Refining a Small Binder Against a Halovivax Thioredoxin-Like Protein, Round by Round

The target is a thiol-disulfide isomerase-like thioredoxin from Halovivax, and the chain used here may be one domain of it. Proteins of this family typically handle disulfide bonds through a Cys-X-X-Cys motif.

Target sequence: MKRREAIAGAASLGVLGAGGALAVGGFPTFGSSGGSDQPQLDDPVTVPTVDLSWSDGEPITVPIDDTVTVLEFWATTCTVCPDAVPKVTAAADRTGEDVAFVAITAEDVGPDDFSPEYIEDTWREFGGGEWPIGYGTFEVQVKLTSAATPATAIIDADGVTQWTHTGIVSSETILEEIEAAGGTVR

The binder is a 68-residue miniprotein built from two helices joined by a loop.

Starting binder sequence: SAERKALKRKQFGELYEKYKDRFEYFYRKLLKEAGGNPGDIDIDSETFKQIKALHKEYQEKARKIANQ

In silico complex, binder last:
Amino acid sequence: MKRREAIAGAASLGVLGAGGALAVGGFPTFGSSGGSDQPQLDDPVTVPTVDLSWSDGEPITVPIDDTVTVLEFWATTCTVCPDAVPKVTAAADRTGEDVAFVAITAEDVGPDDFSPEYIEDTWREFGGGEWPIGYGTFEVQVKLTSAATPATAIIDADGVTQWTHTGIVSSETILEEIEAAGGTVR
Amino acid sequence: SAERKALKRKQFGELYEKYKDRFEYFYRKLLKEAGGNPGDIDIDSETFKQIKALHKEYQEKARKIANQ
Repeated sequence: MKRREAIAGAASLGVLGAGGALAVGGFPTFGSSGGSDQPQLDDPVTVPTVDLSWSDGEPITVPIDDTVTVLEFWATTCTVCPDAVPKVTAAADRTGEDVAFVAITAEDVGPDDFSPEYIEDTWREFGGGEWPIGYGTFEVQVKLTSAATPATAIIDADGVTQWTHTGIVSSETILEEIEAAGGTVR
Repeated sequence: SAERKALKRKQFGELYEKYKDRFEYFYRKLLKEAGGNPGDIDIDSETFKQIKALHKEYQEKARKIANQ
């Protein structure tokens, strides 16, 4: 495996949203698959959010009703996320108000865990957008993608998962899949 | 500093390497129990409790690296 492929592979190596390269070759459900083949949440999931300089820390329910919801799964320990997150942010800048972006980490946040300030600073350093950041939820990630980060899920306005990907994904692919899910792209 | 951030990333990678086979083992087991469909993963299963406990152990070590 050449370094070019290893960088892409490293982005996809691993099982959980904690650290390191994340496995692309872990399970056959990673990558892209459209339509009814996608993993689905049985019900919306309410998750706590981090109190951030741009977000008041109120719980959020994903997917968001009547909205195309884009979930970005990440972790502060994810060494590949700095290469992935800016591409999702760039895509977000070209979507309409009918599209919402939520970042989700399985990491715990609190007095005995990661601090809100550390989460905010790390997300900004990775090039993240000013979105809500869900935390401490492992269920959404494992049911929609894998245990790996970075990963992306796109859920349409009816709550149907339309696209999932484990690993780095280009802004253009994200925008194409948002549009295919019914979201406005500019 | 850039040097400190690069060191932390290296240490996170090394920590992940110590845990990755166990994470892969438990996640593969979850998928098998769910018939190969991640949407059918049972979060009340003993296997889910095991991978969650492993993740908590991993986070404790990662937090110590983050706080250096």

The site on the target combines several surfaces. One is the flexible, glycine-rich N-terminal stretch around Leu13 to Phe27. Another is the loop at Thr77, beside the Cys78 to Cys81 motif. A third is the helical surface carrying Phe138, Glu139, Val142 and Lys143, and a fourth is an acidic patch at Glu107, Asp108, Asp112 and Asp113, with Phe114 close by.

In the starting model, binder helix 1 runs along the N-terminal stretch and Thr77, with Lys5 and Arg9 forming salt bridges to the target's Glu125. The binder's loop, through Pro38, Gly39, Ile41 and Ile43, meets the target's Pro39 and the Glu139 to Lys143 surface. Helix 2 sets Phe48 against Phe138 and Val142, and places Lys56, Gln59 and Arg63 by the acidic patch.

Nothing here was measured at the bench: the structures are computed, and each effect is called from a structure prediction model's interface score. In every round, mutations are made on the baseline, the best design so far, which changes only when a round improves on it.

1. Tyr58Gln, in helix 2, is the first mutation, and it is predicted to be harmless, with no real change in binding. In the baseline, Tyr58 only grazes the target's Thr77. Gln58 turns to Gly20 instead, packing on it and hydrogen-bonding to its backbone. Elsewhere, Phe23 gains contact with Gly20 while Pro38 loses the target's Pro39. The baseline stays as it is.

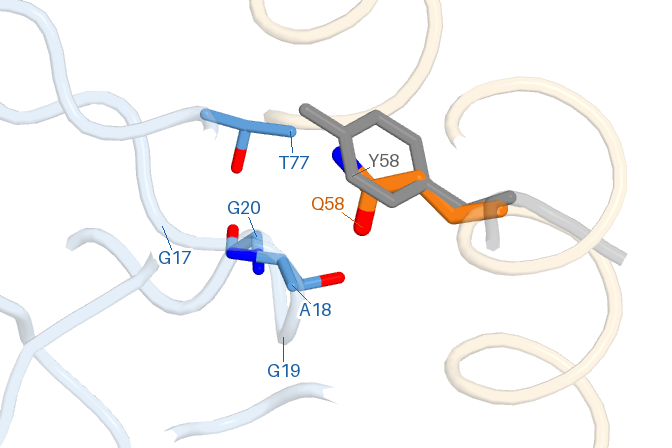
Close-up of Tyr58Gln, with the old side chain gray, the new one orange and target residues including Gly20 and Thr77 blue. Dashes in these pictures mark polar contacts in a single prediction; only those that persist from model to model count as bonds in the text.

2. Round 2 pairs Arg9Gln with Phe12Leu, both in helix 1, and the pair is predicted to weaken binding. Arg9 holds a salt bridge to the target's Glu125; Gln9 has no charge to offer and merely brushes Thr79. Position 12 packs on Thr77 before and after, though Leu12 lacks the aromatic ring. The lost charge pairing may contribute, but the binder also shifts and the two mutations are not separated. The baseline is kept.

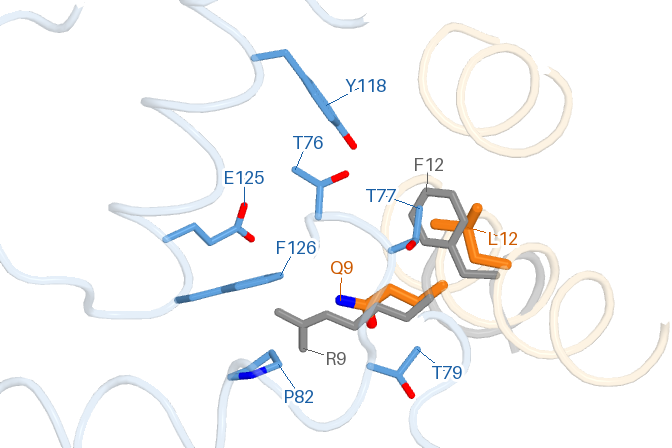
Close-up of Phe12Leu and Arg9Gln near the target's Thr77, Thr79 and Glu125.

3. Arg28Pro, late in helix 1, and Ala66Met, near the end of helix 2, come together in round 3. By the score, the double mutant is far inferior to the baseline, which therefore stands. Residue 28 makes no steady contact with the target in either form, and Met66 packs on the target's Phe114 and Tyr118 just as Ala66 does. The contacts at these positions do not explain so large a loss. Proline is generally poorly tolerated inside a helix, so damage to the binder's own fold is a possible cause, though the pair leaves this unproven.

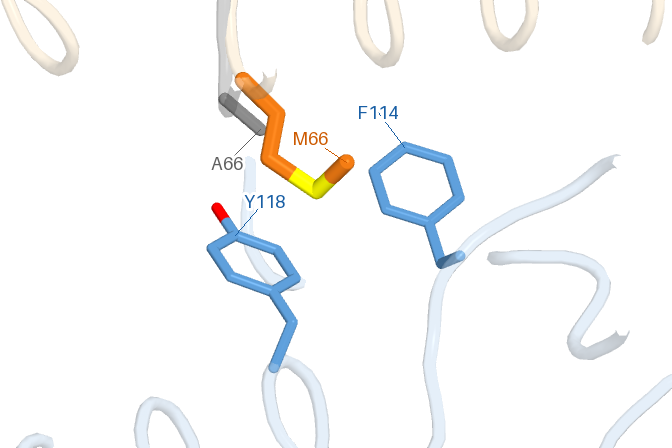
Close-up of Ala66Met beside the target's Phe114 and Tyr118.

4. In round 4, Arg28Met changes that helix 1 position alone, and binding is expected to stay about the same. Arg28 has no steady partner, and Met28 only skims the target's Pro28. Gly39's backbone gains a hydrogen bond to Lys143, while Tyr27 gives up its packing on Val142. A position this loosely engaged probably has little influence through its side chain. The baseline does not change.

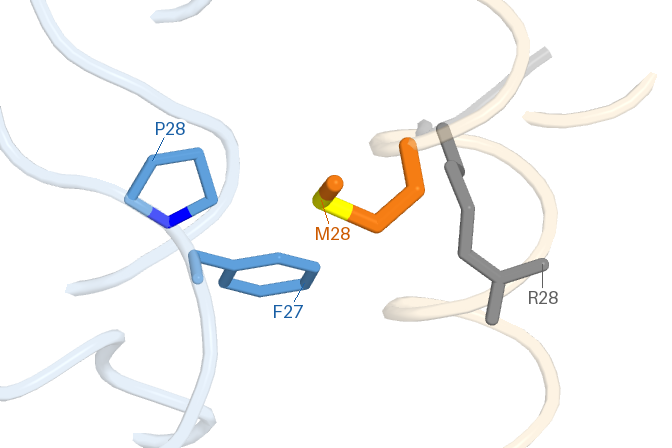
Close-up of Arg28Met with the target's Phe27 and Pro28.

5. The loop mutation Ile43Phe is predicted to be harmful. Ile43 packs on the target's Glu139; Phe43 keeps that contact and adds Lys143. Yet Pro38 loses the target's Pro39, and Ile41 loses Val142. The larger ring may crowd the loop and cost it these neighboring contacts. The baseline keeps Ile43.

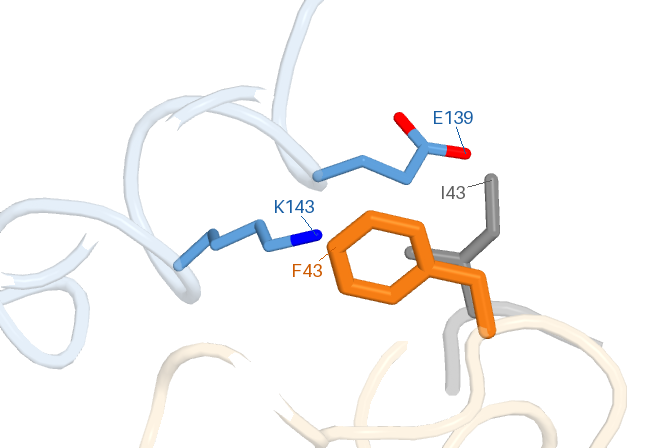
Close-up of Ile43Phe against the target's Glu139 and Lys143.

6. Lys5Arg, near the start of helix 1, leaves predicted binding essentially unchanged. Both side chains pack on the target's Glu125 and form a salt bridge with it. One positive charge replaces another, which likely accounts for the flat result. The baseline carries on with Lys5.

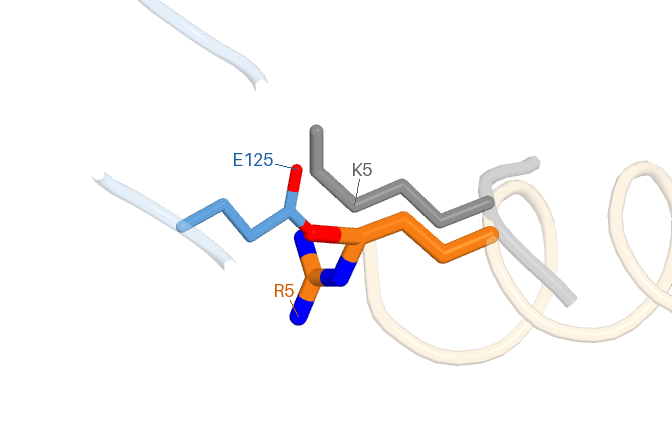
Close-up of Lys5Arg facing the target's Glu125.

7. Round 7 tests Phe23Met in helix 1, a mutation predicted to be harmless. Phe23 packs on the target's Val15, whereas Met23 packs on Phe27 after the binder shifts. Tyr27 gains a hydrogen bond to Ser146 and Ile41 gains contact with Lys143, but Asp40 comes close to the like-charged Asp42. Both residues at position 23 are hydrophobic, and the mobile stretch they face seems able to accommodate either. The baseline is unchanged.

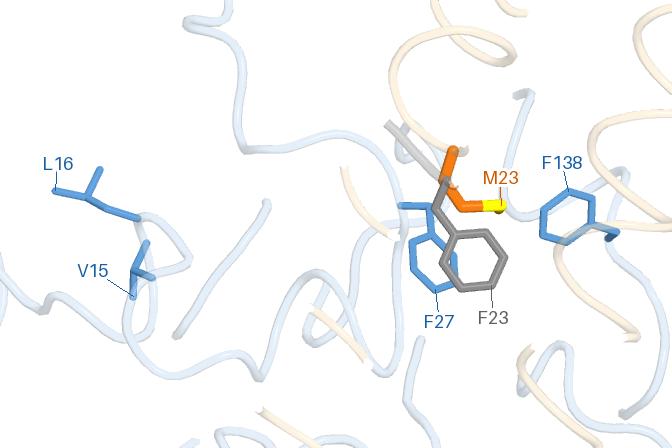
Close-up of Phe23Met with the target's Val15 and Phe27.

8. Glu24Tyr in helix 1 and Ile43Tyr in the loop are made together, and they are predicted to weaken binding severely. Glu24 has no steady contact, while Tyr24 packs on the target's Gly26. Tyr43 touches Glu139 and Lys143, where Ile43 has only Glu139. The binder shifts, and the loop again loses Pro38 on the target's Pro39 and Ile41 on Val142. A bulky ring at position 43 may be part of the problem, but the share due to Tyr24 is unknown. The baseline remains.

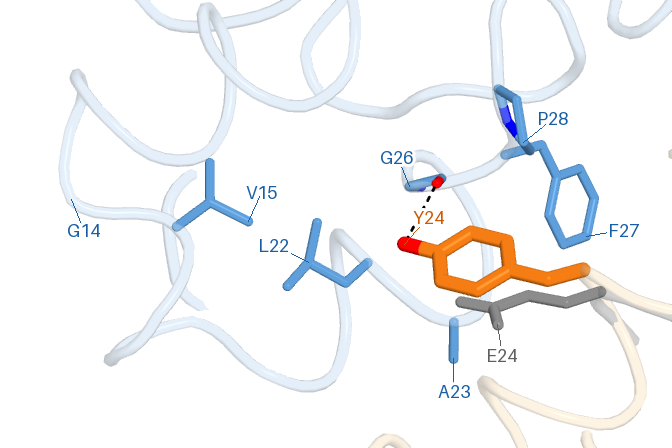
Close-up of Glu24Tyr near the target's Gly26 and Phe27.

9. Tyr16Ile, in helix 1, is predicted to strengthen binding, so the baseline now carries Ile16. Tyr16 packs on the target's Leu13, Gly14 and Gly19, while Ile16 packs only on Gly17. Fewer direct contacts thus accompany a better result. Meanwhile Tyr58, one helix over, gains a hydrogen bond to the target's Thr77. A smaller side chain may simply leave more room here for its surroundings to settle.

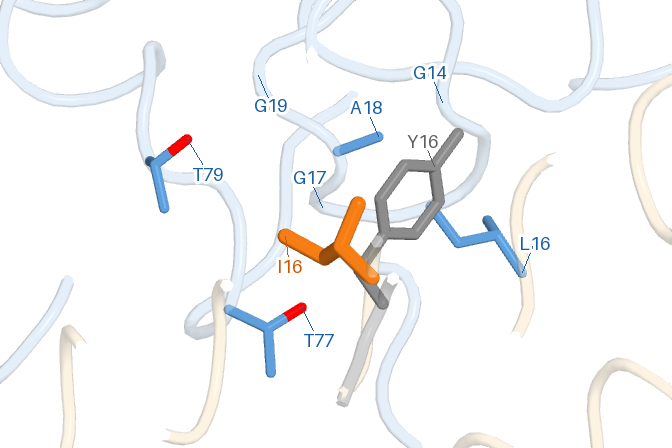
Close-up of Tyr16Ile among the target's Leu16, Gly17, Gly19 and Thr77.

10. Two helix 2 mutations, Phe48Tyr and Gln59Leu, are combined on the new baseline, and together they are expected to hurt. Phe48 packs on the target's Glu139 and Val142; Tyr48 packs on Phe138 and hydrogen-bonds to the backbone of Glu139. Position 59 packs on Glu107 in both forms. Tyr27 and Lys52 even gain contacts, with Val142's backbone and Phe138 respectively. The added contacts do not explain the loss, nor can it be assigned to either mutation. The baseline holds.

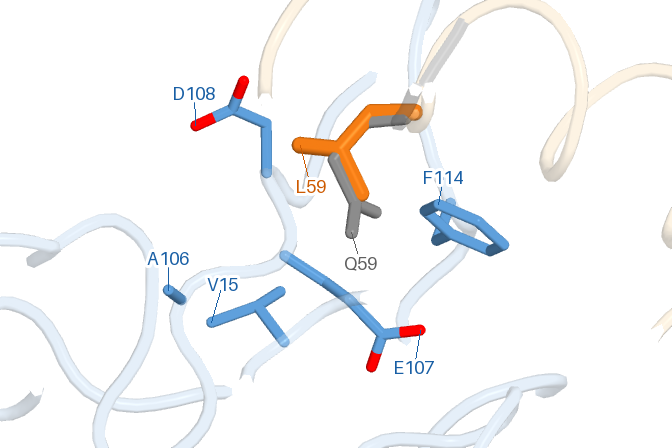
Close-up of Gln59Leu, one of this round's two mutations, with the target's Glu107, Asp108 and Phe114.

11. Gln59Leu now stands alone, and it is inferior to the baseline by the score. Both side chains pack on the target's Glu107, but the binder shifts and Tyr27 loses a hydrogen bond to the backbone of Thr145. Leucine cannot hydrogen-bond through its side chain, which probably suits this acidic surface less well than polar glutamine. Gln59 stays in the baseline.

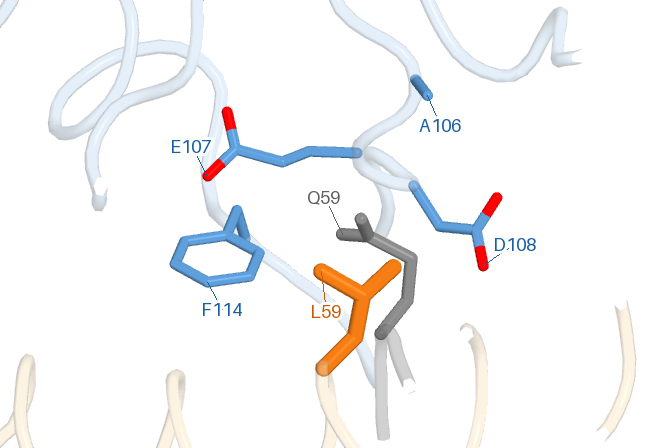
Close-up of Gln59Leu alone, beside the target's Ala106, Glu107 and Asp108.

12. His55Leu, in helix 2, is predicted to make no real difference. His55 hydrogen-bonds to the backbone of the target's Ala106 and packs on Phe138; Leu55 keeps only the packing. With a shift in the pose, Arg9 gains a hydrogen bond to Thr79's backbone, Lys52 packs on Phe138, and Tyr27 trades the backbone of Thr145 for that of Val142. Pro38 loses the target's Pro39. The retained hydrophobic contact may help offset the lost hydrogen bond. The baseline keeps His55.

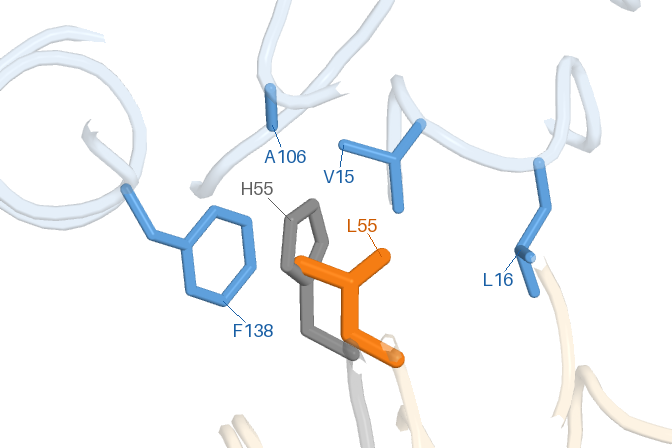
Close-up of His55Leu with the target's Ala106 and Phe138.

13. Phe12Trp and Glu24Lys, both in helix 1, form the next pair, and binding is predicted to weaken. Trp12 packs on the target's Thr77 as Phe12 does, and Lys24 packs on Phe27, where Glu24 has no steady contact. The binder shifts, however, and loses Tyr27's hydrogen bond to Thr145's backbone and Pro38's packing on the target's Pro39. Those losses may matter, but neither mutation can be singled out. The baseline is retained.

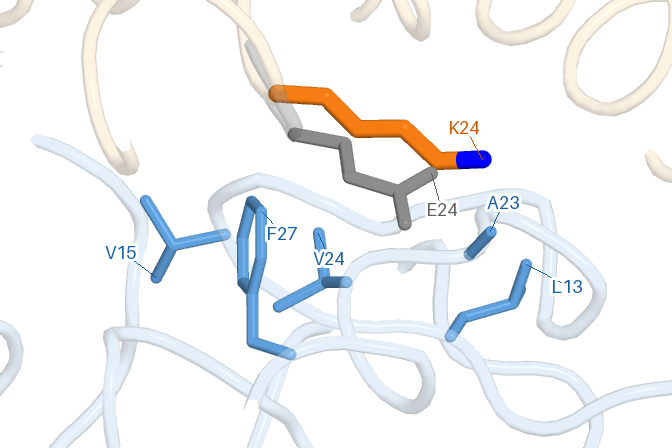
Close-up of Glu24Lys near the target's Phe27.

14. With Ile43Leu, the loop position gets a side chain of similar size, and the mutation is predicted to be harmless. Ile43 and Leu43 both pack on the target's Glu139 and Lys143, and Tyr27 gains contact with Ala147. Similar bulk and the same hydrophobic character probably explain the even result. The baseline still has Ile43.

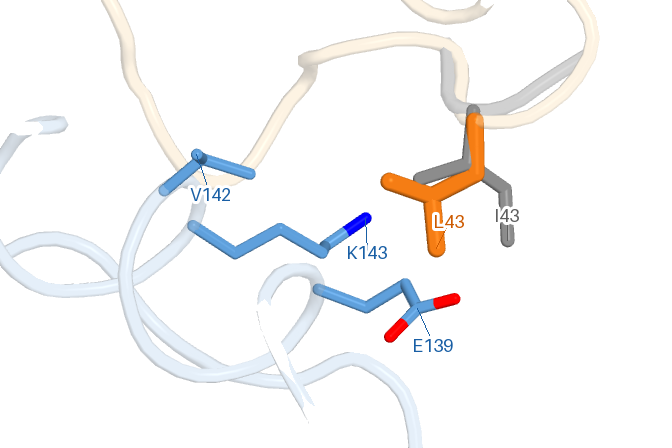
Close-up of Ile43Leu with the target's Glu139, Val142 and Lys143.

15. Lys8Arg in helix 1 and Arg63Lys in helix 2 are introduced together, and the pair is superior to the baseline by the score. Both enter the new baseline. Lys8 has no steady contact, and Arg8 only grazes the target's Tyr118. Arg63 packs on Asp113 and Phe114; Lys63 does too, and also hydrogen-bonds to the backbone of Asp112. Tyr27 gains Ala147 and Gln59 gains Phe114, though Glu60 moves close to the like-charged Asp113. Positive charge is preserved at both positions, and the new hydrogen bond may help, but the pair does not show which mutation matters.

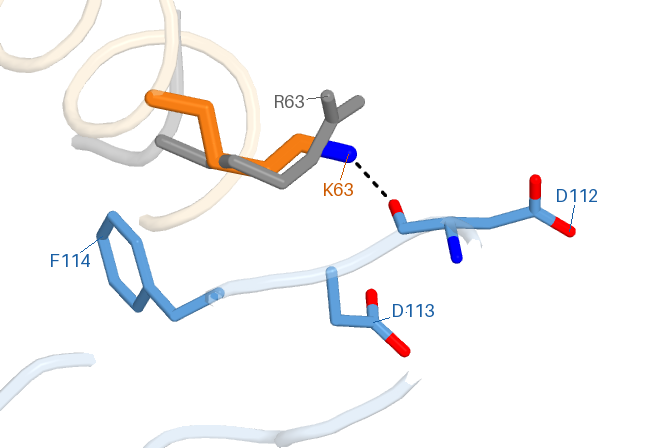
Close-up of Arg63Lys with the target's Asp112, Asp113 and Phe114.

16. Lys20Arg in helix 1 joins Phe48Tyr in helix 2, and the combination is predicted to be harmful. Residue 20 makes only slight contact, with the target's Leu16 before and Leu13 after. Tyr48 keeps Phe138, adds Val142 and hydrogen-bonds to Glu139's backbone. Against that, the backbone pairing of Gly39 with Lys143 disappears, as does Gln59's packing on Phe114. These losses may outweigh the local gains, although the two mutations remain unseparated. The baseline does not move.

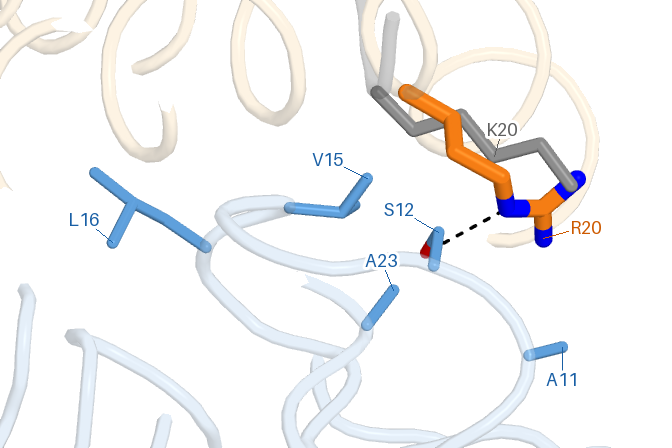
Close-up of Lys20Arg near the target's Val15 and Leu16.

17. Ile16Glu in helix 1 and Ile51Leu in helix 2 together leave predicted binding about where it was. Ile16 packs on the target's Leu16. Glu16 instead packs on Cys78 and Thr79, and hydrogen-bonds to both the backbone and the side chain of Thr79. Leu51 packs on Phe138, which Ile51 hardly reaches, while Phe48 swaps Phe138 for Glu139. New polar contacts may balance lost hydrophobic ones, but separate effects could also be canceling out. The baseline keeps both isoleucines.

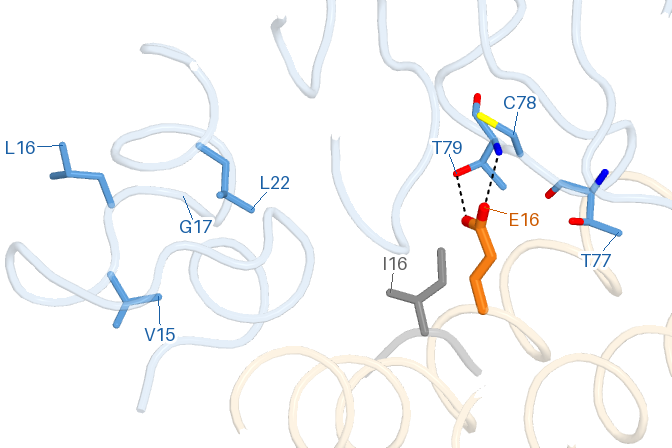
Close-up of Ile16Glu with the target's Leu16, Cys78 and Thr79.

18. Arg9Met and Phe48Tyr are paired across the two helices, and this pair is predicted to weaken binding. Arg9 packs on the target's Thr79 and Pro82 and hydrogen-bonds to Thr79's backbone; Met9 retains only the packing on Thr79. Tyr48 keeps Phe138 and adds a hydrogen bond to Glu139's backbone. Ile51 gains Phe138, but Tyr27 loses Ala147 and Gly39 loses its backbone pairing with Lys143. Methionine's inability to replace arginine's hydrogen bond may contribute, though the blame cannot be divided. The baseline stands.

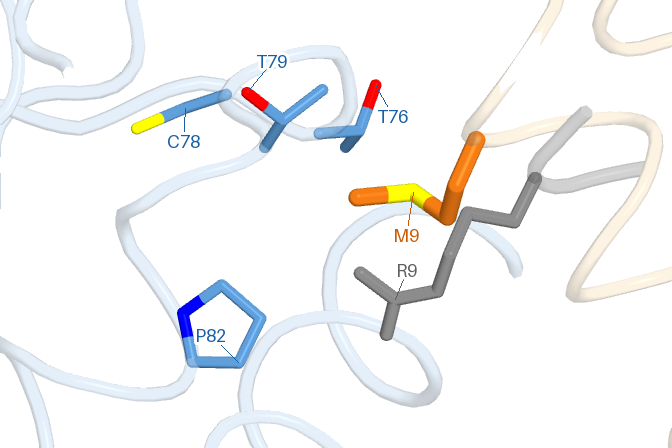
Close-up of Arg9Met with the target's Thr79 and Pro82.

The best design overall is therefore the one from round 15, carrying Lys8Arg, Tyr16Ile and Arg63Lys. It is predicted to bind far better than the starting design, and its modelled interface is confident.

Final binder sequence: SAERKALRRKQFGELIEKYKDRFEYFYRKLLKEAGGNPGDIDIDSETFKQIKALHKEYQEKAKKIANQ

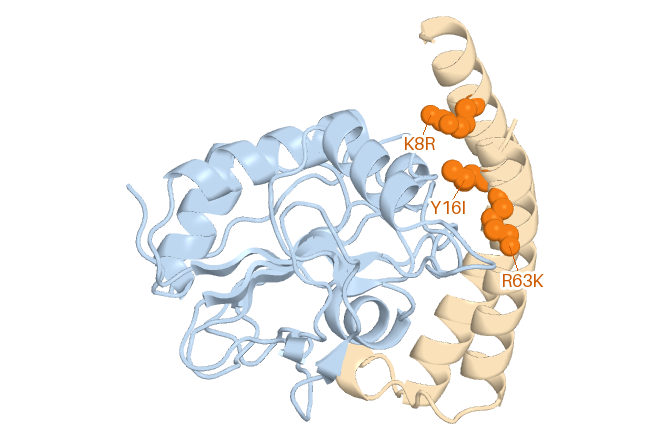
The whole final complex, target pale blue and binder pale orange, with the changed side chains Arg8, Ile16 and Lys63 as orange spheres.

What does this target want from a binder? Along helix 1, the predictions favor a modest side chain at position 16 over tyrosine: isoleucine is the clear gain, and glutamate holds level when paired with Ile51Leu. Position 23 accepts phenylalanine or methionine against the mobile N-terminal stretch. Arg9 and Phe12 look worth keeping near Thr79 and Thr77, but their replacements were tested only in losing pairs. Positive charge at position 5 suits Glu125, whether from lysine or arginine.

In the loop, position 43 favors a compact hydrophobic residue. Isoleucine and leucine perform alike, phenylalanine is worse, and tyrosine appears only in a badly losing pair. Across helix 2, Phe48 rests on the Phe138 surface. Tyrosine there loses in all three of its pairings despite gaining a hydrogen bond, so caution is reasonable, but its own effect is unproven. Position 55 tolerates histidine or leucine.

Facing the acidic patch, the predictions favor polar Gln59 over leucine, and a positive charge at position 63. Lysine there belongs to a winning pair, so its own share is uncertain. Above all, the predictions advise against oversized loop side chains and greasy replacements beside acidic residues, and urge suspicion of proline within a helix. They also show that adding contacts at one position does not guarantee a better interface.